# Side-chain swaps in a nanobody designed against VapC

The starting design is a 121-residue nanobody that sits across helices and loops of the bacterial ribonuclease VapC. Nothing here is measured: all structures and all effects on binding are a model's predictions.

Target sequence: MYLVDSSVLLEGLLLQERADEVKQFLLRAPAGSLHLSDFSLHSIGLILTRAKLHDVFVQFVEDTVVRGFLRVLSLPAEALPQAVKHQLQHALDFDDAYQYALAELYGLTIVSFDADFDRTPKGRKQPYEALQQLT

Starting design: QVQLVESGGGLVQAGGSLRLSCAASGFTSRMRVTHWYRQAPGKEREWVAAITAVRGLTHYADSVKGRFTISRDNAKNTVYLQMNSLKPEDTAVYYCNVLEIDTKKPDDDYWGQGTQVTVSA

Predicted structure:
Amino acid sequence: MYLVDSSVLLEGLLLQERADEVKQFLLRAPAGSLHLSDFSLHSIGLILTRAKLHDVFVQFVEDTVVRGFLRVLSLPAEALPQAVKHQLQHALDFDDAYQYALAELYGLTIVSFDADFDRTPKGRKQPYEALQQLT
Amino acid sequence: QVQLVESGGGLVQAGGSLRLSCAASGFTSRMRVTHWYRQAPGKEREWVAAITAVRGLTHYADSVKGRFTISRDNAKNTVYLQMNSLKPEDTAVYYCNVLEIDTKKPDDDYWGQGTQVTVSA
Repeated sequence: MYLVDSSVLLEGLLLQERADEVKQFLLRAPAGSLHLSDFSLHSIGLILTRAKLHDVFVQFVEDTVVRGFLRVLSLPAEALPQAVKHQLQHALDFDDAYQYALAELYGLTIVSFDADFDRTPKGRKQPYEALQQLT
Repeated sequence: QVQLVESGGGLVQAGGSLRLSCAASGFTSRMRVTHWYRQAPGKEREWVAAITAVRGLTHYADSVKGRFTISRDNAKNTVYLQMNSLKPEDTAVYYCNVLEIDTKKPDDDYWGQGTQVTVSA
């Protein structure tokens, strides 16, 4: 069960250098295993609309939310103090701490290009590392 | 250091064509979106077109669709705006803008100095 962050999703959505790696991981992950946070969904929307890529964001929401390709998760408000605890313990920015707290709460593997998660006990996998475990 | 240099502006008759170039250097992030904007005298700056780095997803303002084409040469780190079927209403200073995307911090953008395009009737 995976929590995929915005670094991975934007790599794919913007067809960046590692987009094929991201696509292969997302396609081969078991059905129902892929999640993203509400925080990441909002951040992707801000980035894509600032970039004048509104149609890309609308299509992403259709595929993710409407078709259920990735399941959107929220951290309950009462868990936000725990996110701050992770932030202070692991020297994470709040975005990363929110993702980490959500991954801890739901027992998810973090899939990210952000090496800051390597400072945490849970760590992260990059898309190719998660893909290797599936094959 | 980041530098953006526009070129290719000039005077052209209505119905004519120009190709603008934006040469970029000094960027460290590969996740970038290049825009063309334009500003006519006394008017607000108007977005014209966008292209993403690497594979070049493109988008256009309605006012230029079918007449303008944005493209890139990754080897030269240069973005082009091919402007065809030019109208007097296209007269403006054209600015190159690069939005540098970073998921861990606020996005930064960078602006060129602009190049004048004048379309005579």

Numbering runs sequentially along each chain, not by an antibody scheme, and residues belong to the binder unless marked as the target's.

In CDR1, Met31 rests on target Leu10, Glu11 and Gln16, while Val33, His35 and framework Trp47 cover target Ala51 and Lys52. CDR2 follows the target's Leu15 to Glu17 loop, with Arg55 reaching target Asp20 and His59 meeting target Leu53. CDR3 lies over target Ile47 and Arg50 and extends Lys104 toward a cluster of aspartates. Each variant is compared with the template, the best design so far.

## 1. Lys104 to Ile

Following this swap, the binder is predicted to bind less tightly. Lys104 forms salt bridges with target Asp93, Asp96, Asp114 and Asp116, whereas isoleucine only grazes the cluster. The lost charge and reach probably explain the decline, and lysine stays.

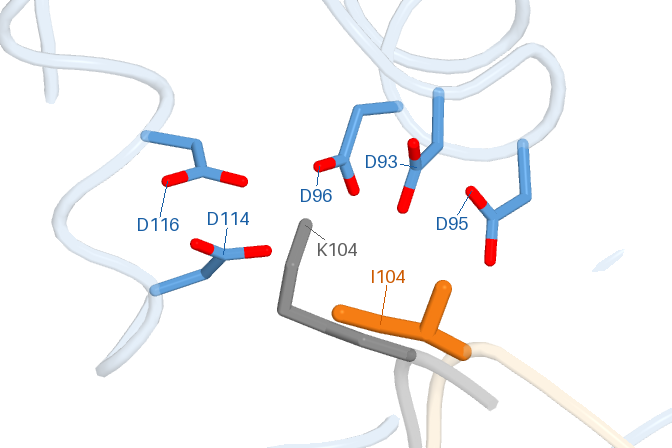
Lys104 to Ile near target Asp93, Asp96, Asp114 and Asp116, with the old side chain gray, the new one orange and target residues blue. Dashes in these pictures mark polar contacts in a single prediction; the text goes by what most predictions agree on, which may be fewer bonds.

## 2. His35 to Phe, His59 to Phe, Leu99 to Gln

With these swaps, predicted affinity falls sharply. In the template, His35 hydrogen-bonds to the backbone of target Ala51, His59 meets target Leu53, and Leu99 covers target Arg50 and Ala51. The variant cannot be placed reliably, so its contacts cannot identify a cause.

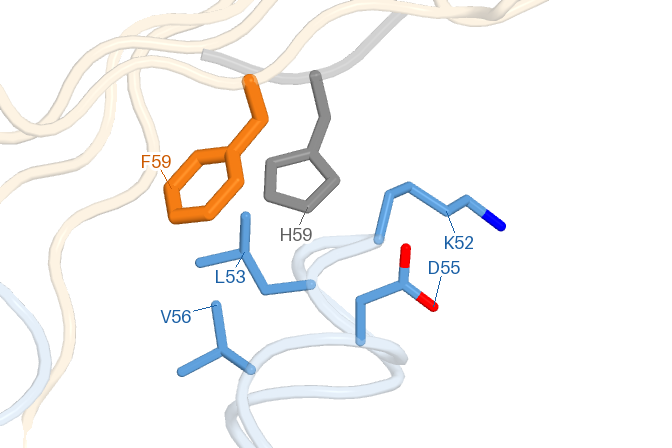
His59 to Phe beside target Lys52, Leu53, Asp55 and Val56.

## 3. His35 to Tyr

This swap is expected to weaken binding greatly. Histidine fits against target Ala51 and Lys52, and replacing it is enough to leave no dependable binding arrangement. The larger ring may not fit so close to the target backbone.

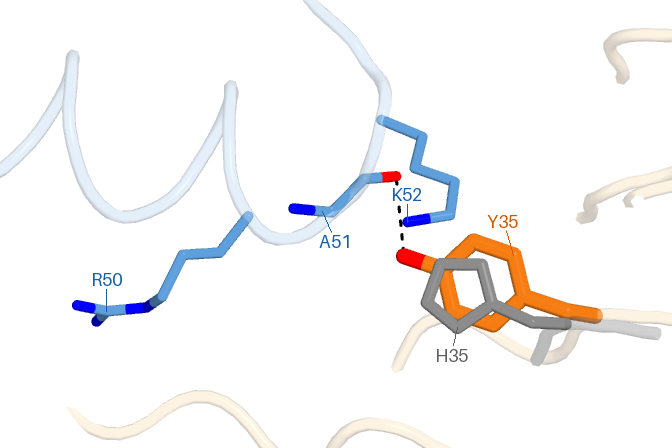
His35 to Tyr beside target Arg50, Ala51 and Lys52.

## 4. Arg55 to Gly, Leu99 to Ile, Lys104 to Asp

Should these swaps be adopted, the model has the target held far more weakly. The variant's position is uncertain. Glycine cannot keep the salt bridge to target Asp20, and Asp104 would bring negative charge to an acidic cluster, so either could contribute.

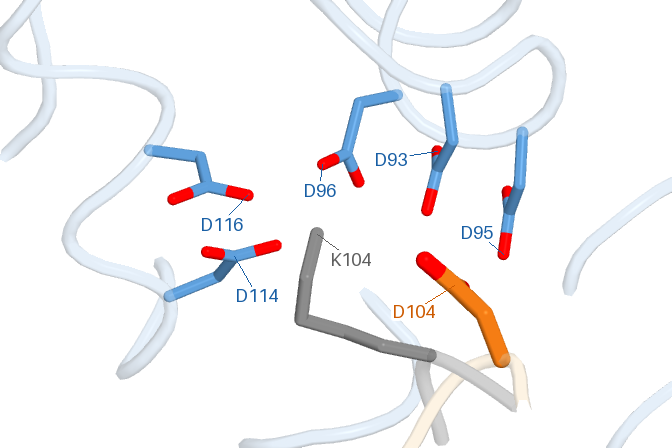
Lys104 to Asp near target Asp93, Asp96, Asp114 and Asp116, with the variant laid onto the template's pose.

## 5. His59 to Arg

Following this swap, the modelled complex is more stable. Arginine keeps the packing against target Leu53 and adds a salt bridge to target Asp55. That pairing apparently outweighs the loss of the hydrogen bond from His35 to target Ala51. The variant becomes the template.

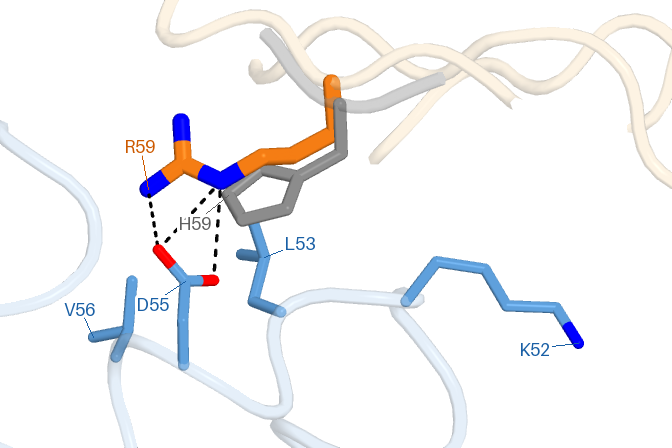
His59 to Arg beside target Leu53 and Asp55.

## 6. Arg59 to Gly, Asp108 to Thr

After these swaps, the binder is predicted to bind less tightly. Glycine gives up target Leu53 and Asp55, while Thr108 loses only a marginal touch on target Arg50, making position 59 the likelier cause. Elsewhere, Thr103 leaves target Ser7 and His35 regains its hydrogen bond.

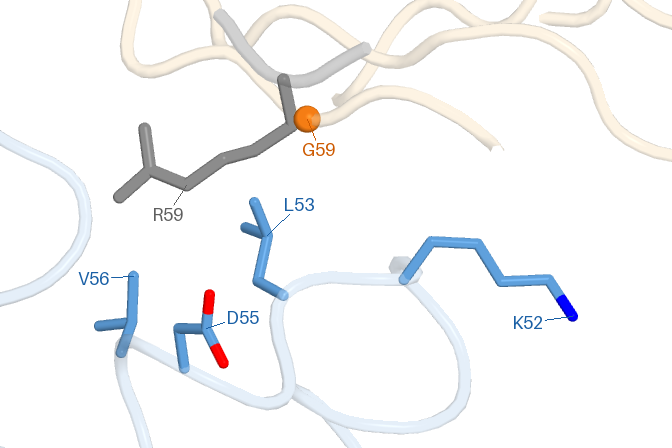
Arg59 to Gly beside target Leu53 and Asp55.

## 7. Arg55 to Ile

Predicted affinity goes down with this swap. Isoleucine still lies against target Leu15 but cannot pair with target Asp20, which suggests that the charged tip of arginine matters beyond the packing its chain provides.

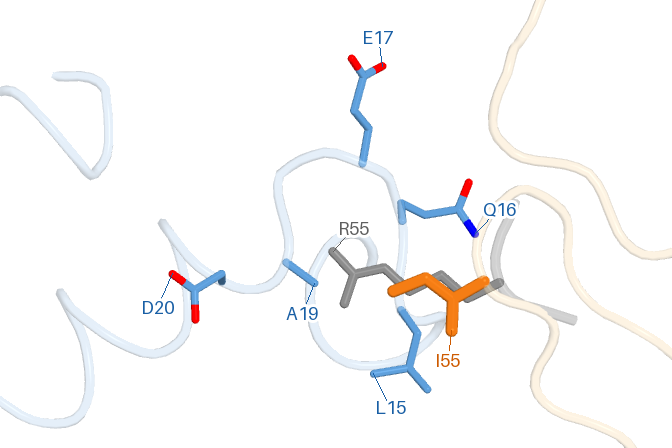
Arg55 to Ile near target Leu15 and Asp20.

## 8. Arg30 to Ser, Ala53 to Thr, Asp107 to Ser

These swaps are expected to improve binding. Thr53 keeps the backbone hydrogen bond to target Gln16 and adds another through its hydroxyl. Position 30 remains peripheral, and position 107 retains a backbone hydrogen bond to target Arg50. Threonine is a plausible source of the gain, though it is not tested alone. All three swaps enter the template.

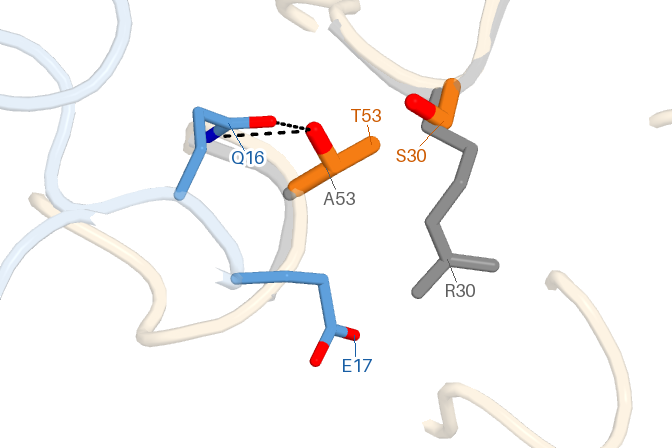
Ala53 to Thr and Arg30 to Ser near target Gln16 and Glu17.

## 9. Thr52 to Arg

Should this swap be adopted, the target is predicted to be held much more weakly. Thr52 only brushes target Leu14 and Leu53, yet with arginine no convincing complex emerges. There may be too little room for a long, charged side chain.

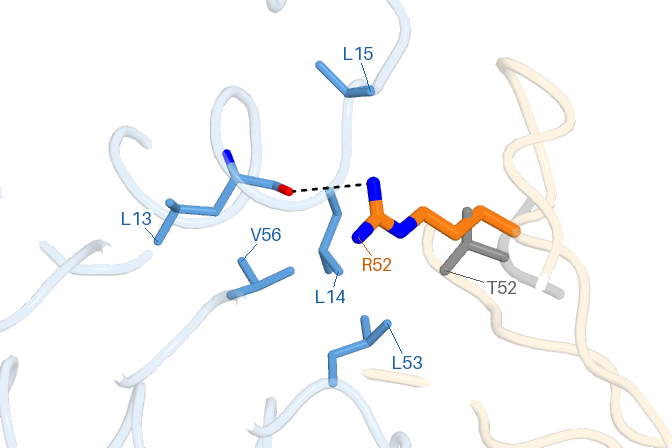
Thr52 to Arg near target Leu14, Leu15 and Leu53.

## 10. His35 to Tyr, Leu57 to Gln

Following these swaps, the computed complex is far less stable. In the template, His35 now hydrogen-bonds to the backbone of target Arg50, and Leu57 covers target Leu14 and Leu15. The variant has no reliable placement, as with Tyr35 alone, so little can be inferred about glutamine.

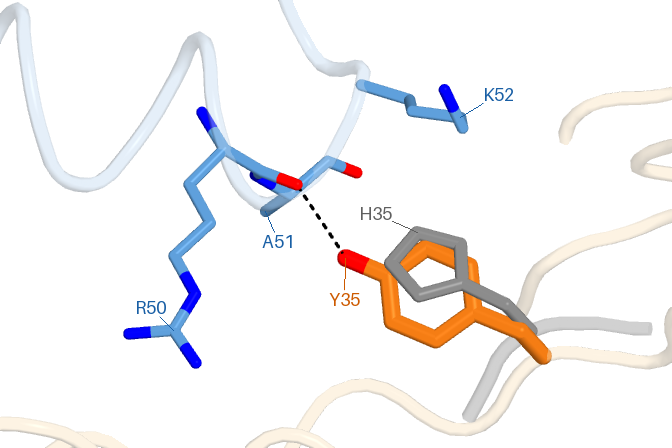
His35 to Tyr near target Arg50, Ala51 and Lys52.

## 11. Val54 to Tyr, Arg55 to His, Arg59 to Tyr

With these swaps, the binder is predicted to bind far less tightly. Tyr54 still covers target Gln16 and Glu17, His55 gains a backbone hydrogen bond with target Leu15, and Tyr59 reaches target Val56. However, the salt bridges to target Asp20 and Asp55 vanish, and the new contacts apparently cannot compensate.

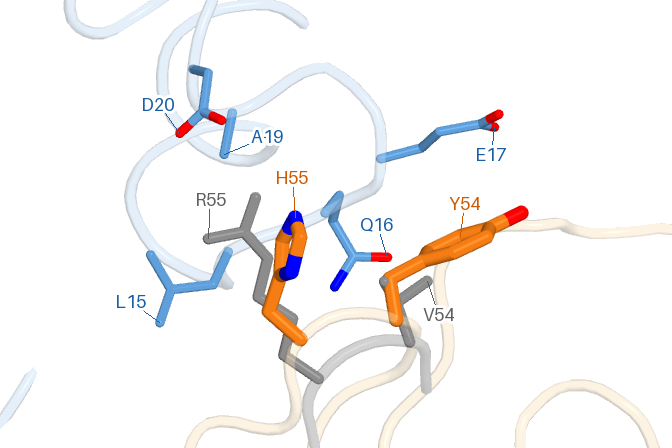
Arg55 to His and Val54 to Tyr near target Leu15, Gln16, Glu17 and Asp20.

## 12. Ser30 to Thr, Ala50 to Asp, Leu57 to Phe

Computed affinity drops steeply with this set. Thr30 stays peripheral, Asp50 brings a charge near hydrophobic target Leu53, and Phe57 trades target Leu14 for target Val56. His35 also loses its packing with target Ala51, and Trp47 with target Lys52, suggesting that added charge or bulk unsettles this patch.

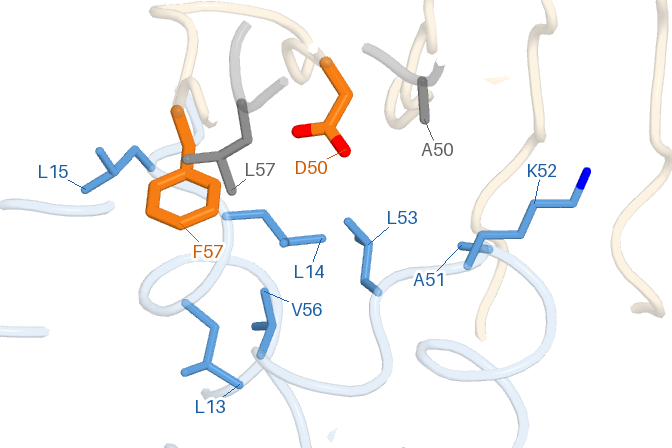
Leu57 to Phe and Ala50 to Asp near target Leu14, Leu15, Leu53 and Val56.

## 13. Met31 to Arg, Arg59 to His, Asp109 to Glu

These swaps are expected to weaken binding. Arg31 gains a salt bridge to target Glu11 and a hydrogen bond to the backbone of target Ser7, while Glu109 makes no lasting contact. His59 forfeits the salt bridge to target Asp55, reversing an earlier gain and possibly masking any benefit from Arg31.

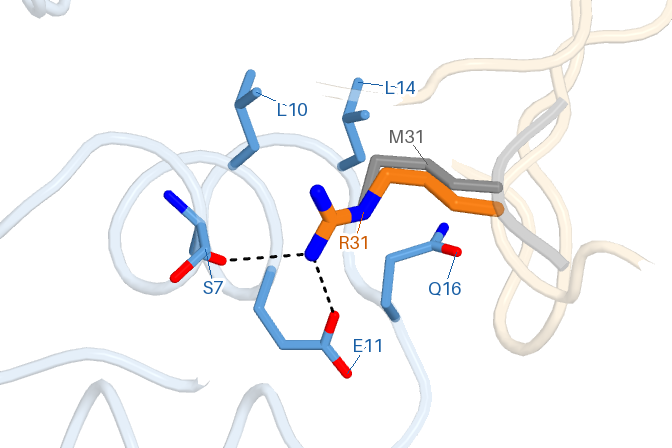
Met31 to Arg near target Ser7, Leu10, Glu11, Leu14 and Gln16.

## 14. Arg59 to Leu, Lys104 to Arg

Should this pair be adopted, the predicted hold on the target is far weaker. Leu59 exchanges target Leu53 and Asp55 for target Val56. Arg104, although still positive, no longer engages the aspartate cluster. That site may prefer lysine's compact tip, but the accompanying swap could also shift the binder.

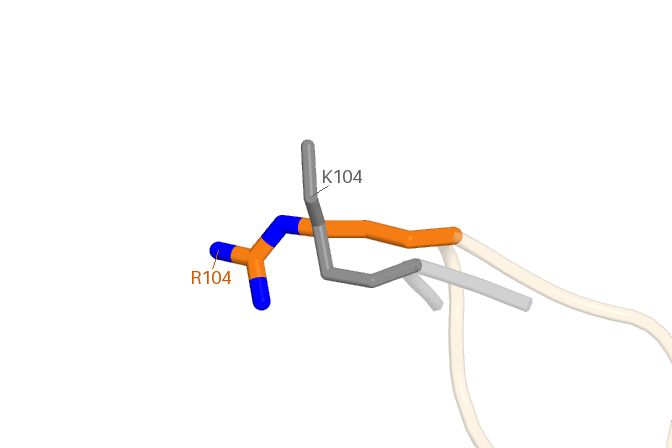
Lys104 to Arg, with the old binder laid onto the new pose and no target residue close enough to draw.

## 15. Thr53 to Ser, Val54 to Leu, Arg55 to Lys

Following these swaps, the modelled complex is less stable. Ser53 and Leu54 preserve their predecessors' contacts, but Lys55 meets target Leu15 without pairing with target Asp20. Arginine's longer reach and broader tip may be what secure that salt bridge.

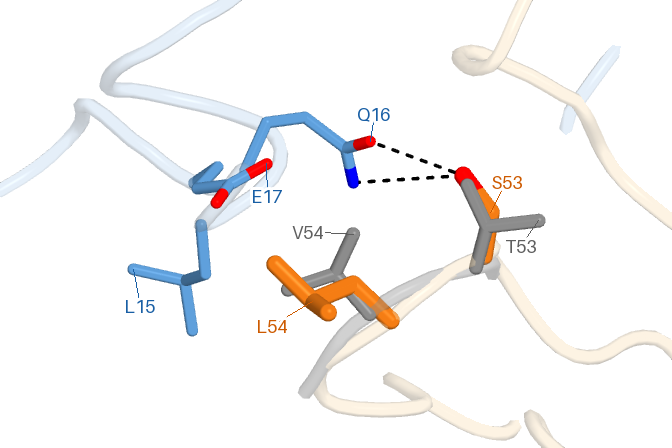
Val54 to Leu and Thr53 to Ser beside target Leu15, Gln16 and Glu17.

## 16. Ala50 to Gly, Ser107 to Leu

After these swaps, the binder is predicted to bind more tightly. Leu107 trades a backbone hydrogen bond for packing against target Ile47 and Arg50, while Gly50 gives up only faint contacts. Asp109 gains a salt bridge to target Arg50, and Leu99 settles against target Ala51. Better coverage of this helix probably helps, although glycine may contribute. Both swaps join the template.

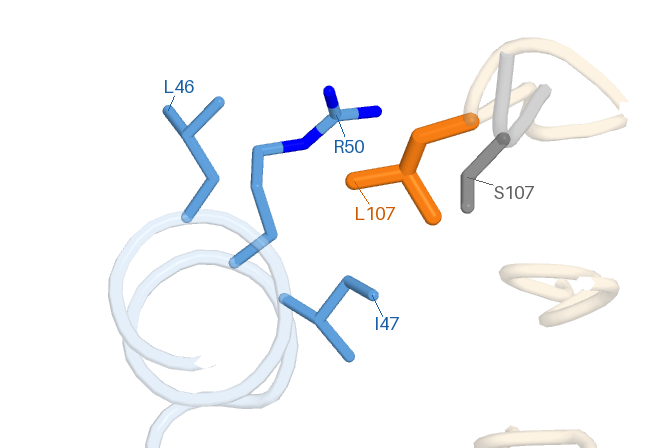
Ser107 to Leu beside target Leu46, Ile47 and Arg50.

## 17. Ser30 to Arg, Leu57 to Ile

Predicted affinity stays about level with this pair. Isoleucine covers target Leu14 and Leu15 as leucine does. Arg30 adds a salt bridge to target Glu17 without evident benefit, perhaps because water competes at the interface's edge. The template is unchanged.

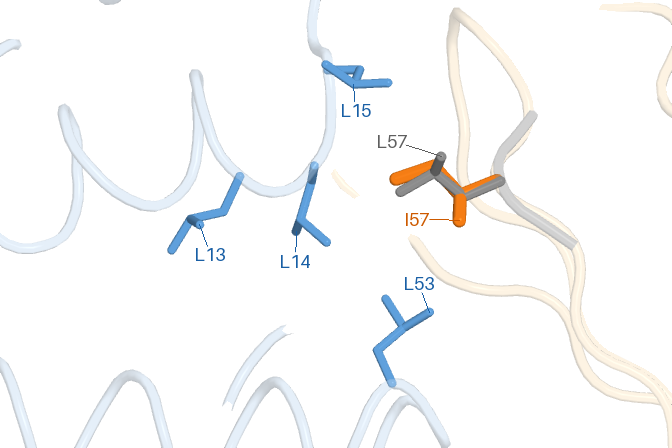
Leu57 to Ile beside target Leu14 and Leu15.

## 18. Val54 to Ile, Arg59 to Tyr, Ile101 to Tyr

These swaps are expected to weaken binding severely. Ile54 keeps its contacts, and Tyr59 hydrogen-bonds to the backbone of target Ala51 but loses target Asp55. Tyr101 reaches target Leu14 while Met31 loses its packing, possibly crowded out by the ring. The individual effects cannot be separated.

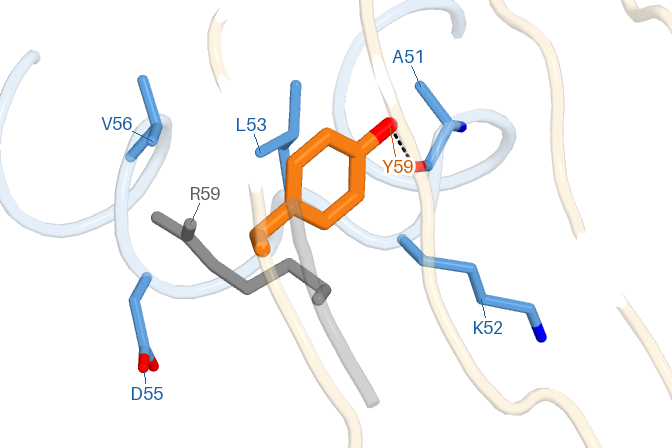
Arg59 to Tyr near target Ala51, Lys52, Leu53 and Asp55.

## The resulting design and the target's preferences

Variant 16 is the best overall, with a confidently modelled interface and far better predicted binding than the start. It carries Arg30 to Ser, Ala50 to Gly, Ala53 to Thr, His59 to Arg and Asp107 to Leu.

Final sequence: QVQLVESGGGLVQAGGSLRLSCAASGFTSSMRVTHWYRQAPGKEREWVAGITTVRGLTRYADSVKGRFTISRDNAKNTVYLQMNSLKPEDTAVYYCNVLEIDTKKPLDDYWGQGTQVTVSA

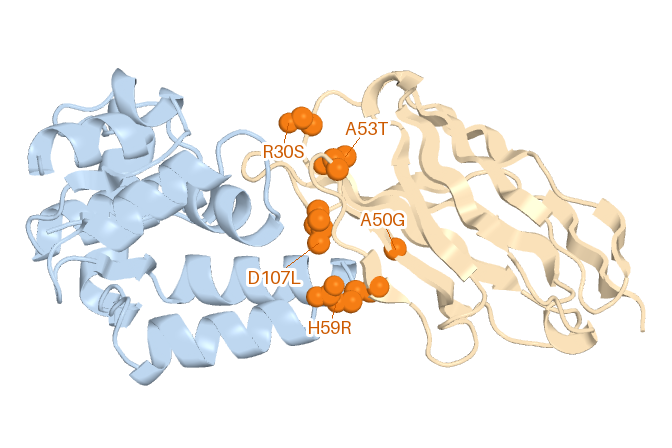
The final complex, with the target pale blue, the binder pale orange and side chains that differ from the start as orange spheres.

The predictions favor particular positive side chains facing the target's aspartates: Lys104 at the acidic cluster, Arg55 at target Asp20 and Arg59 at target Asp55. Single swaps support each, and variants that interchange lysine and arginine at 55 or 104 lose the salt bridges.

Between these anchors, the favored designs place aliphatic side chains on hydrophobic surface: Met31 on target Leu10 and Leu14, leucine or isoleucine at 57, and Leu99, Ile101 and Leu107 along the helix bearing target Ile47. A small hydroxyl side chain at 53 suits target Gln16. These preferences rest on grouped swaps and are less certain.

The predictions argue against tyrosine in place of His35, arginine at 52 and, more tentatively, aspartate at 50. They also disfavor trading an anchoring salt bridge for new contacts elsewhere.